# Pairing a minibinder with an exposed strand of a bacterial N-acetyltransferase domain protein

An exposed β-strand poses an awkward chemical problem. Its backbone amides and carbonyls can hydrogen-bond to a partner, but water already satisfies them, so pairing alone gains little. A binder also has to fit its side chains against those projecting from the strand's two faces, which here were a mixture of polar, aliphatic and aromatic groups.

The target was a bacterial N-acetyltransferase domain-containing protein, and the binder was a 78-residue minibinder. All structures and binding effects described here were computed rather than measured.

Target sequence: MGENNVTQVWSDVIEPLNWDELSALYREAPLGDKKPADLKTVFTNSRFRCFVYENGRLIGVGRALSDGMDCSYICDVAILPSHQNQGLGQAIVAKLVALSVGHKKIILYAVPGKEGFYKKLGFKSMTTAMAIFSNEQGALDGGYVKEN

Starting binder sequence: MKVYRLKADYDEEKGGYDVRVIEEYEYDTKTNIVIVSENDGYILIDATLEQLDELKDLVSEEVIDAAAEALKEYLESR

Predicted starting complex, target first:
């Protein structure tokens, strides 16, 4: 963090979002190859959104699916590589958790090996999580699920 | 530094935004952070007057112009 006039803008406004820039951010993070049209769909359907800009450049994002009352599911948190390991990811997750206050449950699943990051934010490991992935072999290979 | 919370309510009858300062507070980090959140029927902007100009491409220019006018008026009146 420098002492220069670096302004970060934290926004949830979708209208001015550059979907190609967002797609590139996910690719570079990396968090997969996500098409701009798909991103528009998933962010438009996410009750909570976090876009972080620095000098007009998108440097961090996250979203949460929420029913507004019972469950908030945090996902797709990504940080531009040049800004990683500087606390921004923690700040984005903390913001999404704050937006979810009052929900009975706030859930996510971590990239394998990154569970400690979320434990520091107050998350407990779930013991009964179940998932069906469209790419089942990839999820097995990546350590997200295990064989029954 | 002192940050102002601006509430921009859309007025369907006039087809524009009514903006007012609803809060001011001290922001004590070295990081310059602007917060923009859209809500049902209104937008909240937490910023200084100087920071508003940086938001024109990230939030509607109409909203930002109205917010700047409202904040200038607020600052002159106190």
């Amino acid at each position: 963090m420098g002492e220069n006039n670096v302004t970060q803008v934290w926004s949830d406004v979708i209208e001015p979002l550059n979907w190609d820039e967002l797609s590139a951010l996910y690719r570079e993070a990396p968090l997969g190859d996500k098409k701009p049209a798909d991103l528009k769909t998933v962010f438009t359907n996410s009750r909570f959104r976090c876009f972080v800009y620095e000098n007009g450049r998108l440097i961090g994002v996250g979203r949460a699916l929420s029913d507004g009352m019972d469950c908030s599911y945090i996902c797709d948190v990504a940080i531009l590589p040049s800004h990683q390991n500087q606390g921004l990811g923690q700040a984005i997750v903390a913001k999404l958790v704050a937006l979810s206050v009052g929900h009975k449950k706030i859930i996510l699943y971590a990239v394998p090996g990154k569970e400690g990051f979320y434990k520091k934010l107050g998350f407990k490991s779930m013991t009964t999580a179940m998932a069906i992935f469209s790419n089942e072999q990839g999820a097995l290979d990546g350590g997200y699920v295990k064989e029954n | 530094m002192k940050v102002y919370r601006l509430k921009a309510d859309y007025d369907e009858e006039k087809g524009g935004y009514d903006v007012r300062v609803i809060e001011e507070y001290e922001y004590d980090t070295k990081t310059n952070i602007v917060i923009v959140s859209e809500n049902d029927g209104y937008i909240l902007i937490d910023a200084t007057l100087e920071q508003l100009d940086e938001l024109k491409d990230l939030v509607s220019e109409e909203v930002i112009d109205a917010a700047a006018e409202a904040l200038k008026e607020y600052l002159e009146s106190r």

In the starting model, the binder's third strand ran alongside the target's exposed strand. Binder N32, V34 and V36 formed a ladder of backbone hydrogen bonds with target Q8, W10 and D12, while binder T31, I33 and E38 lay against target Q8, W10 and V13, respectively. From the binder's first helix, E54, L55 and L58 together covered target T7, V9 and Y53. This design served as the first lead, and each variant was built on and compared with the current lead.

## 1. Variant T29S

Where T29S was made, the binder's predicted affinity slipped. Binder T29 sat in a loop with no steady target contact, and serine removed only a methyl group, yet the variant could not be placed reliably on the target. The contacts did not explain the loss. The starting design remained the current lead.

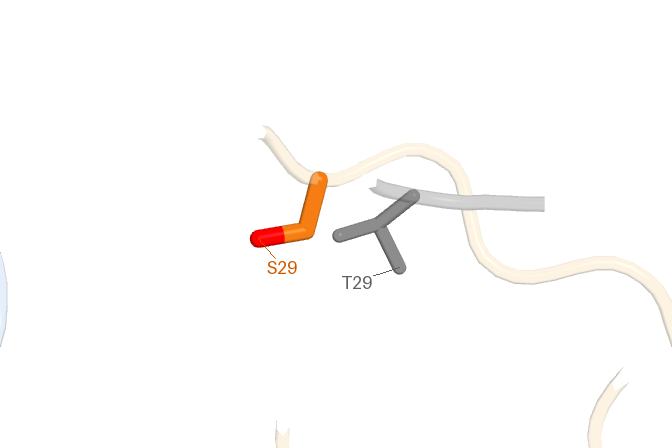
T29S is shown with no target residue near enough to draw; in all close-ups, the old side chain is gray, the new one orange and any target residues blue. In every panel, a dashed line is a polar contact in that particular model; a bond that most other predictions lack is treated as absent in the text.

## 2. Variant V36Y+K56E

My reading of the prediction was that V36Y+K56E weakened binding. On the third strand, binder V36 had made backbone hydrogen bonds with target W10 and D12 and rested against S11, whereas binder K56, in the first helix, had no lasting contact. The variant's binding geometry was uncertain. Losing a compact, strand-favoring valine seemed the likelier cause, but the charge reversal could also have contributed. Neither mutation was kept.

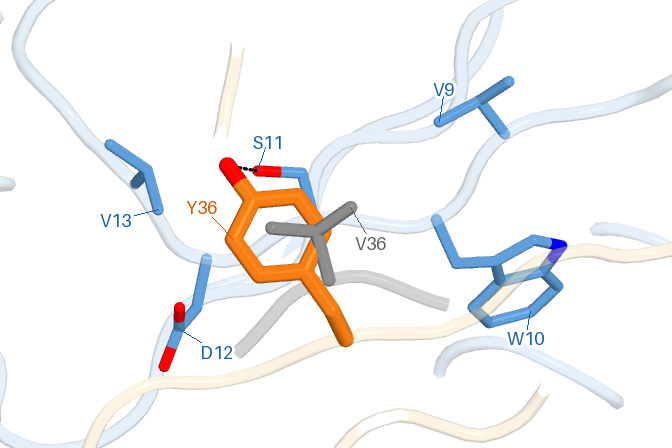
Binder mutation V36Y is shown with target V9, W10, S11, D12 and V13.

## 3. Variant I35H

The calculations placed I35H far above the current lead. Binder I35, in the pairing strand, had only grazed target W10 and K95, while histidine settled against W10. Nearby, binder V36 gained contact with target V13, although binder L55 lost its contact with target V9.

A plausible inference was that the small, flat, polar imidazole suited this side of the tryptophan better than a branched aliphatic group did. I35H was carried forward.

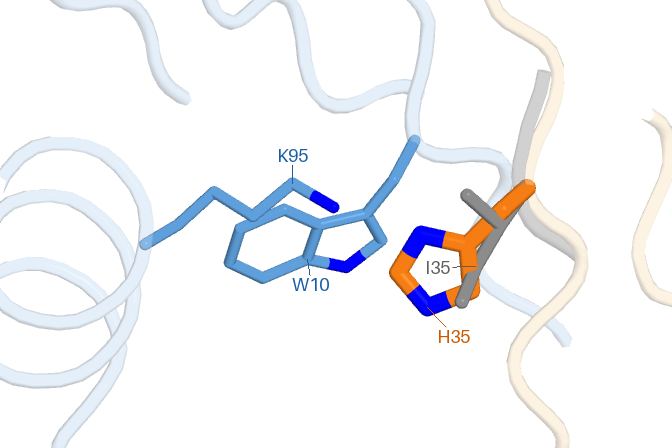
Binder mutation I35H is shown with target W10 and K95.

## 4. Variant I33N

I33N, when placed in the current lead, shifted predicted binding unfavorably. Both the old and the new side chain at this strand position lay against target W10, so the contact survived while its chemistry changed. Asparagine offers an indole less nonpolar surface, costs more to desolvate and favors strands less than isoleucine, any of which might have mattered. I33 stayed.

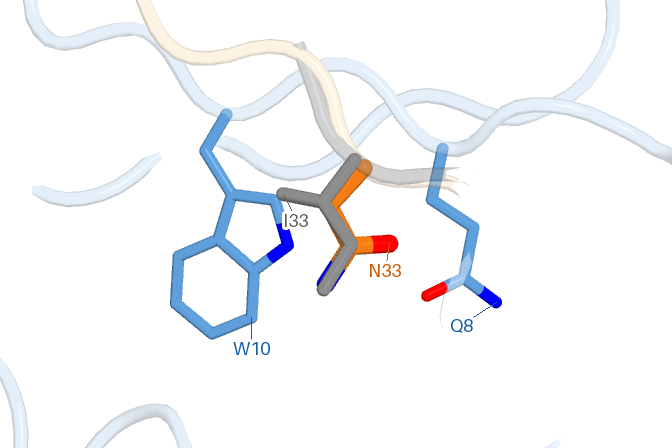
Binder mutation I33N appears beside target Q8 and W10.

## 5. Variant D57S

With D57S, modelled affinity fell sharply. Binder D57, in the first helix, had made only glancing contact with target P16, and the serine variant had no dependable bound arrangement. So slight a contact did not account for so large a loss. The carboxylate may have mattered to the binder's own structure or to longer-range electrostatics. The mutation was dropped.

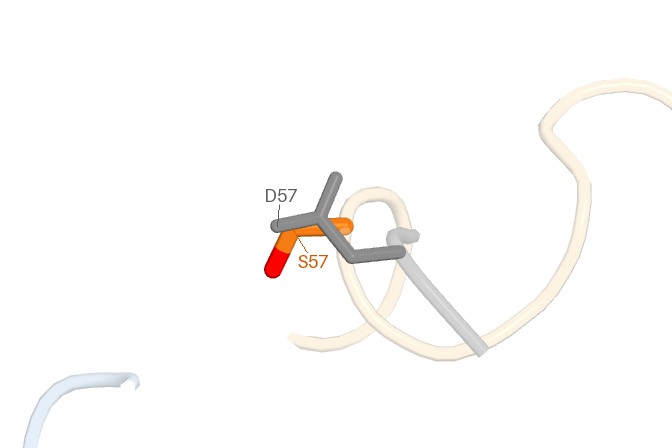
Binder mutation D57S is shown, with no target residue close enough to include.

## 6. Variant H35Y

H35Y was predicted to weaken binding greatly. Tyrosine still met target W10 from the pairing strand, as histidine had, but contacts changed elsewhere. Binder L55 regained target V9, while binder V36 lost target S11 and binder E54 lost target T7.

An aromatic ring alone was evidently not enough. I inferred that the longer phenol reached the tryptophan at the expense of the fit along the rest of the strand. H35 was retained.

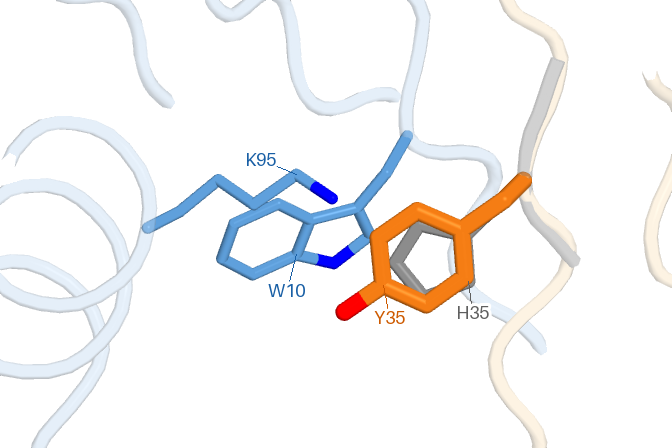
Binder mutation H35Y appears with target W10 and K95.

## 7. Variant N32R

The computed ranking put N32R far below the current lead. In that lead, binder N32 held one end of the ladder, making backbone hydrogen bonds with target V6 and Q8 and lying against T7. Arginine has the same backbone groups, but the variant's position on the target was poorly defined. Its long, charged side chain may have been hard to accommodate where the strands met. N32 stayed.

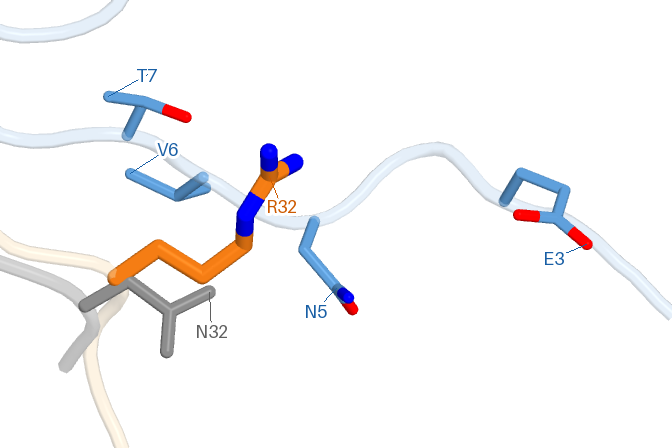
Binder mutation N32R is shown with target E3, N5, V6 and T7.

## 8. Variant T31K+V36D

T31K+V36D, introduced into the current lead, shifted expected binding strongly for the worse. Binder T31 had rested on target Q8, and binder V36 had touched target S11 and V13 in addition to its backbone bonds. No trustworthy complex emerged with the two charged replacements.

Aspartate is a poor strand former and would have brought a negative charge near target D12. That made it a reasonable suspect, although the lysine's share could not be separated. Both mutations were discarded.

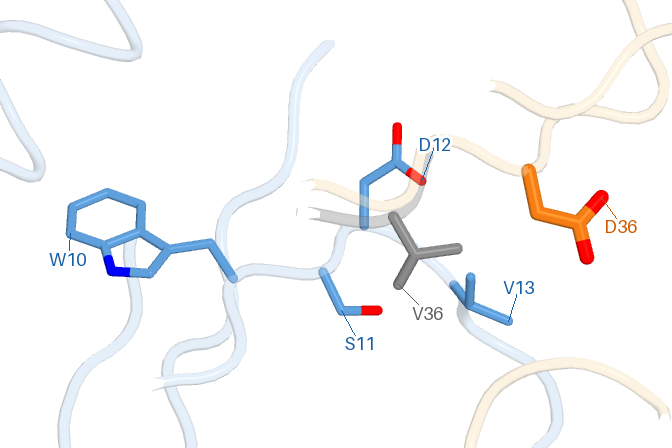
V36D is shown with target W10, S11, D12 and V13, with the variant laid onto the earlier design's pose.

## 9. Variant V36K

Where V36K was made, predicted affinity dropped steeply. Valine had bonded through its backbone to target W10 and D12 and fitted against S11 and V13, and none of these contacts could be established for lysine.

This single mutation showed that position 36 was sensitive in its own right. Tyrosine, aspartate and lysine had all appeared there in poorer variants, which suggested a preference for a small, β-branched, nonpolar side chain. The current lead kept V36.

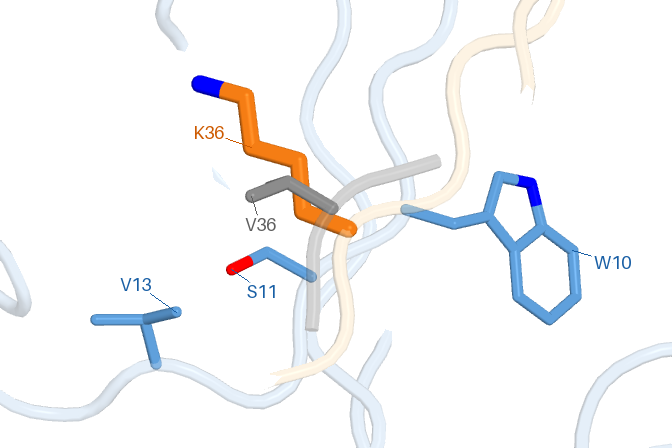
Binder mutation V36K appears beside target W10, S11 and V13.

## 10. Variant T31I+E54L

Going by the prediction, T31I+E54L strengthened binding. The contact partners stayed the same: binder position 31, on the strand, still lay against target Q8, and position 54, on the helix, still lay against target T7.

Glutamine and threonine are polar, but their methylene and methyl groups offer surface to a hydrophobic neighbor. Isoleucine and leucine may have covered that surface at a lower desolvation cost than a hydroxyl and a carboxylate. Neither mutation was tested alone, so the credit belonged to the pair, and both joined I35H in the current lead.

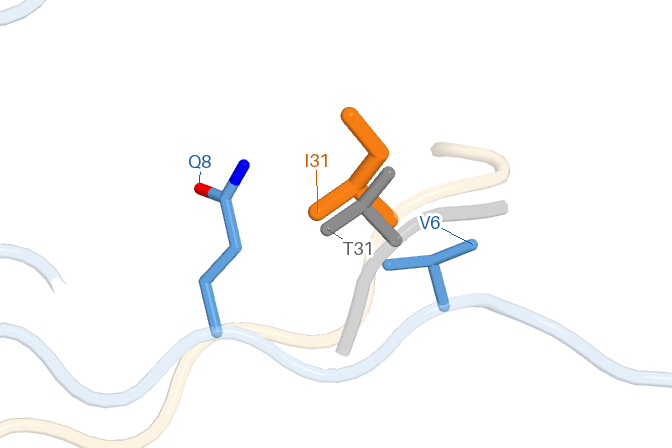
Binder mutation T31I is shown with target V6 and Q8.

## 11. Variant K30N

The calculations placed K30N about level with the current lead. Lysine at this binder loop position only brushed target N5 and V6, and asparagine did the same. The positive charge apparently contributed little at this edge of the interface. With no clear gain, K30 was retained.

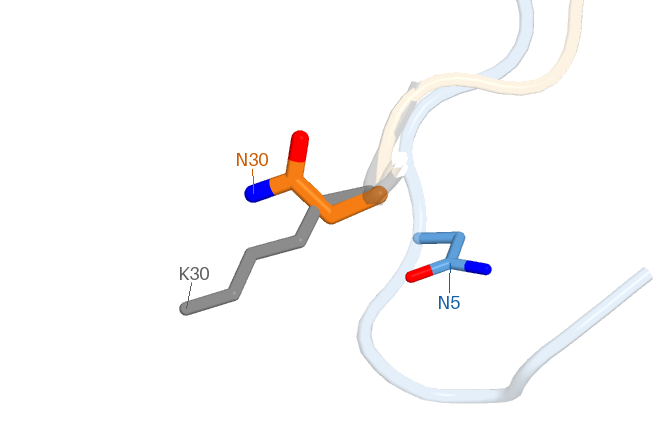
Binder mutation K30N appears next to target N5.

## 12. Variant I33F

I33F, when placed in the current lead, caused a large unfavorable shift in modelled binding. Isoleucine had contacted target W10, and phenylalanine reached both W10 and Q8, so touching more of the target did not help. The rigid ring may have fitted poorly between the two. Together with the asparagine result, this suggested that strand position 33 depended on isoleucine's branched shape as well as its hydrophobicity. I33 was kept.

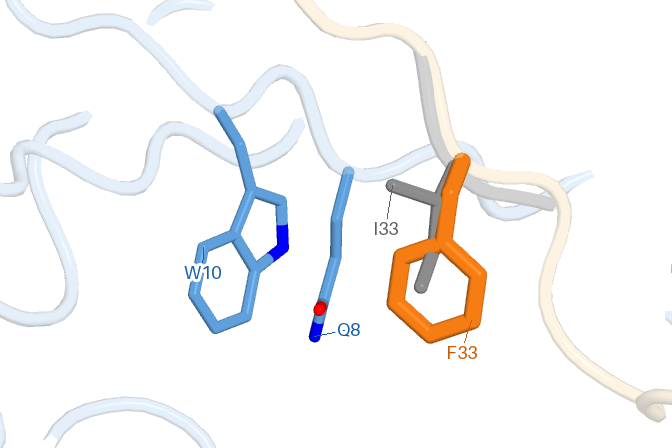
Binder mutation I33F is shown with target Q8 and W10.

## 13. Variant V34Q+E38H

With V34Q+E38H, computed affinity fell a long way. Binder V34 had occupied the middle of the ladder, bonding through its backbone to target Q8 and W10 and resting against V9. Binder E38, farther along the strand, had hydrogen-bonded to target D12 through a backbone group and touched V13.

The variant's placement was too uncertain to assign new contacts. Glutamine might have spoiled the nonpolar pairing of two valines, or histidine might have disturbed the strand's end. Neither mutation was carried forward.

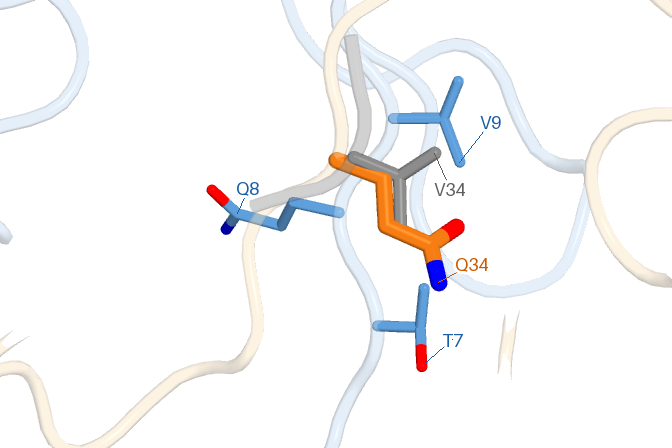
Binder mutation V34Q appears with target T7, Q8 and V9.

## 14. Variant E38W

The prediction was that E38W weakened binding severely. Glutamate had met target D12 and V13, where the target strand gave way to a loop, while the tryptophan variant found no convincing bound position. Replacing an acid near D12 with a hydrophobe near V13 might look attractive, but this spot perhaps suited a flexible, well-solvated side chain better than a ring. E38 stayed.

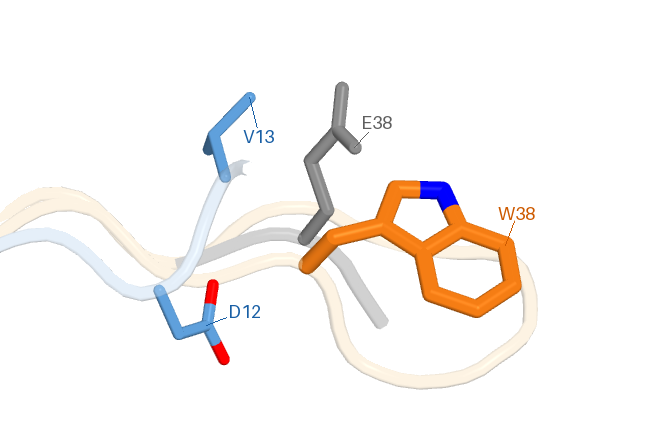
Binder mutation E38W is shown beside target D12 and V13.

## 15. Variant V34W+E38Y

The computed ranking left V34W+E38Y far below the current lead. Large aromatics replaced both the valine that met target V9 and the glutamate that met target D12 and V13, and the complex could no longer be modelled with confidence.

Tryptophan could have crowded the center of the paired strands. However, a ring at position 38 had already been costly by itself, so the loss could not be assigned to position 34. The current lead was unchanged.

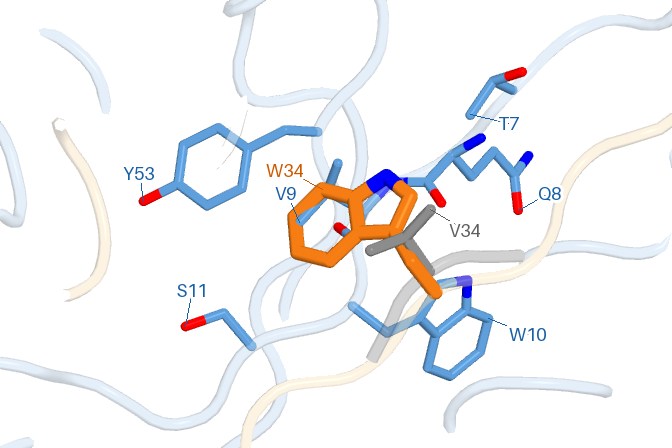
V34W is shown with target T7, Q8, V9, W10, S11 and Y53, with the variant laid onto the earlier design's pose.

## 16. Variant T29S

T29S, when placed in the current lead, shifted predicted binding favorably. Neither threonine nor serine at this loop position made a steady target contact, so the contacts offered no explanation.

The same mutation had been unfavorable in the starting design, which lacked I35H and T31I+E54L. Its effect therefore seemed to depend on the surrounding sequence, perhaps through the way the loop led into the pairing strand. This time T29S was carried forward.

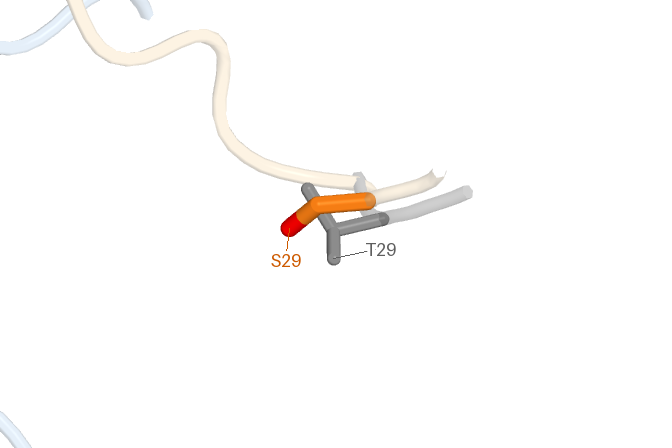
Binder mutation T29S is shown, with no target residue within drawing range.

## 17. Variant I33N

Where I33N was made in the updated lead, predicted affinity slipped again. Asparagine still touched target W10, as isoleucine did. Seeing the same outcome in two backgrounds supported the inference that a branched hydrocarbon suited this strand position better than a polar amide. The mutation was not kept.

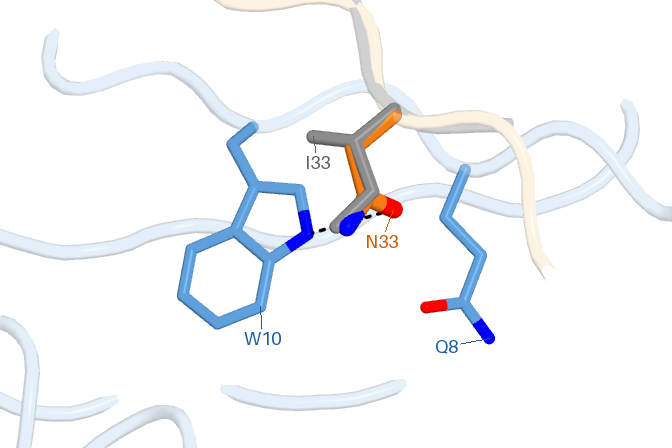
Binder mutation I33N is shown with target Q8 and W10.

## The resulting design and the target's preferences

The best design overall carried T29S+T31I+I35H+E54L. It was predicted to bind far better than the starting design, and its interface was modelled with confidence.

Final binder sequence: MKVYRLKADYDEEKGGYDVRVIEEYEYDSKINIVHVSENDGYILIDATLEQLDLLKDLVSEEVIDAAAEALKEYLESR

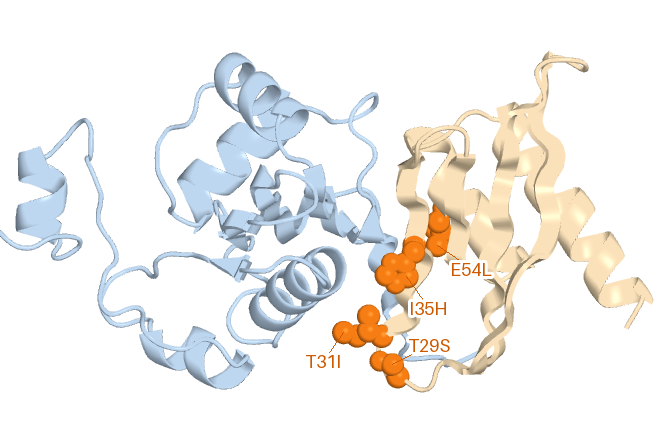
The whole final complex is shown with the target in pale blue, the binder in pale orange and the side chains that differ from the start as orange spheres.

The predictions favored an intact backbone ladder from binder N32, V34 and V36 to target V6, Q8, W10 and D12. Compact side chains went with it: asparagine against target T7, valine against V9, and valine against S11 and V13. Binder E38 finished the strand at target D12 and V13. The case for valine at 34 was less direct, because it was only changed together with position 38.

On the strand's other face, the favored arrangement put isoleucine at binder position 33 and histidine at 35, both against target W10. Aliphatic residues at 31 and 54 were favored as a pair. In the final model, binder I31 covered target Q8, while from the helix L54 now met target V9 and L58 met target Y53. Serine at binder position 29 helped only in the later background, and position 30 accepted lysine or asparagine about equally.

The predictions argued against larger rings at binder positions 33 and 35, asparagine at 33, arginine at 32 and serine in place of D57. Variants with bulky or charged residues at 36, larger residues at 34 or rings at 38 also fared worse. Overall, they favored a closely paired strand with modestly sized side chains, and extra bulk along that strand was the main thing to avoid.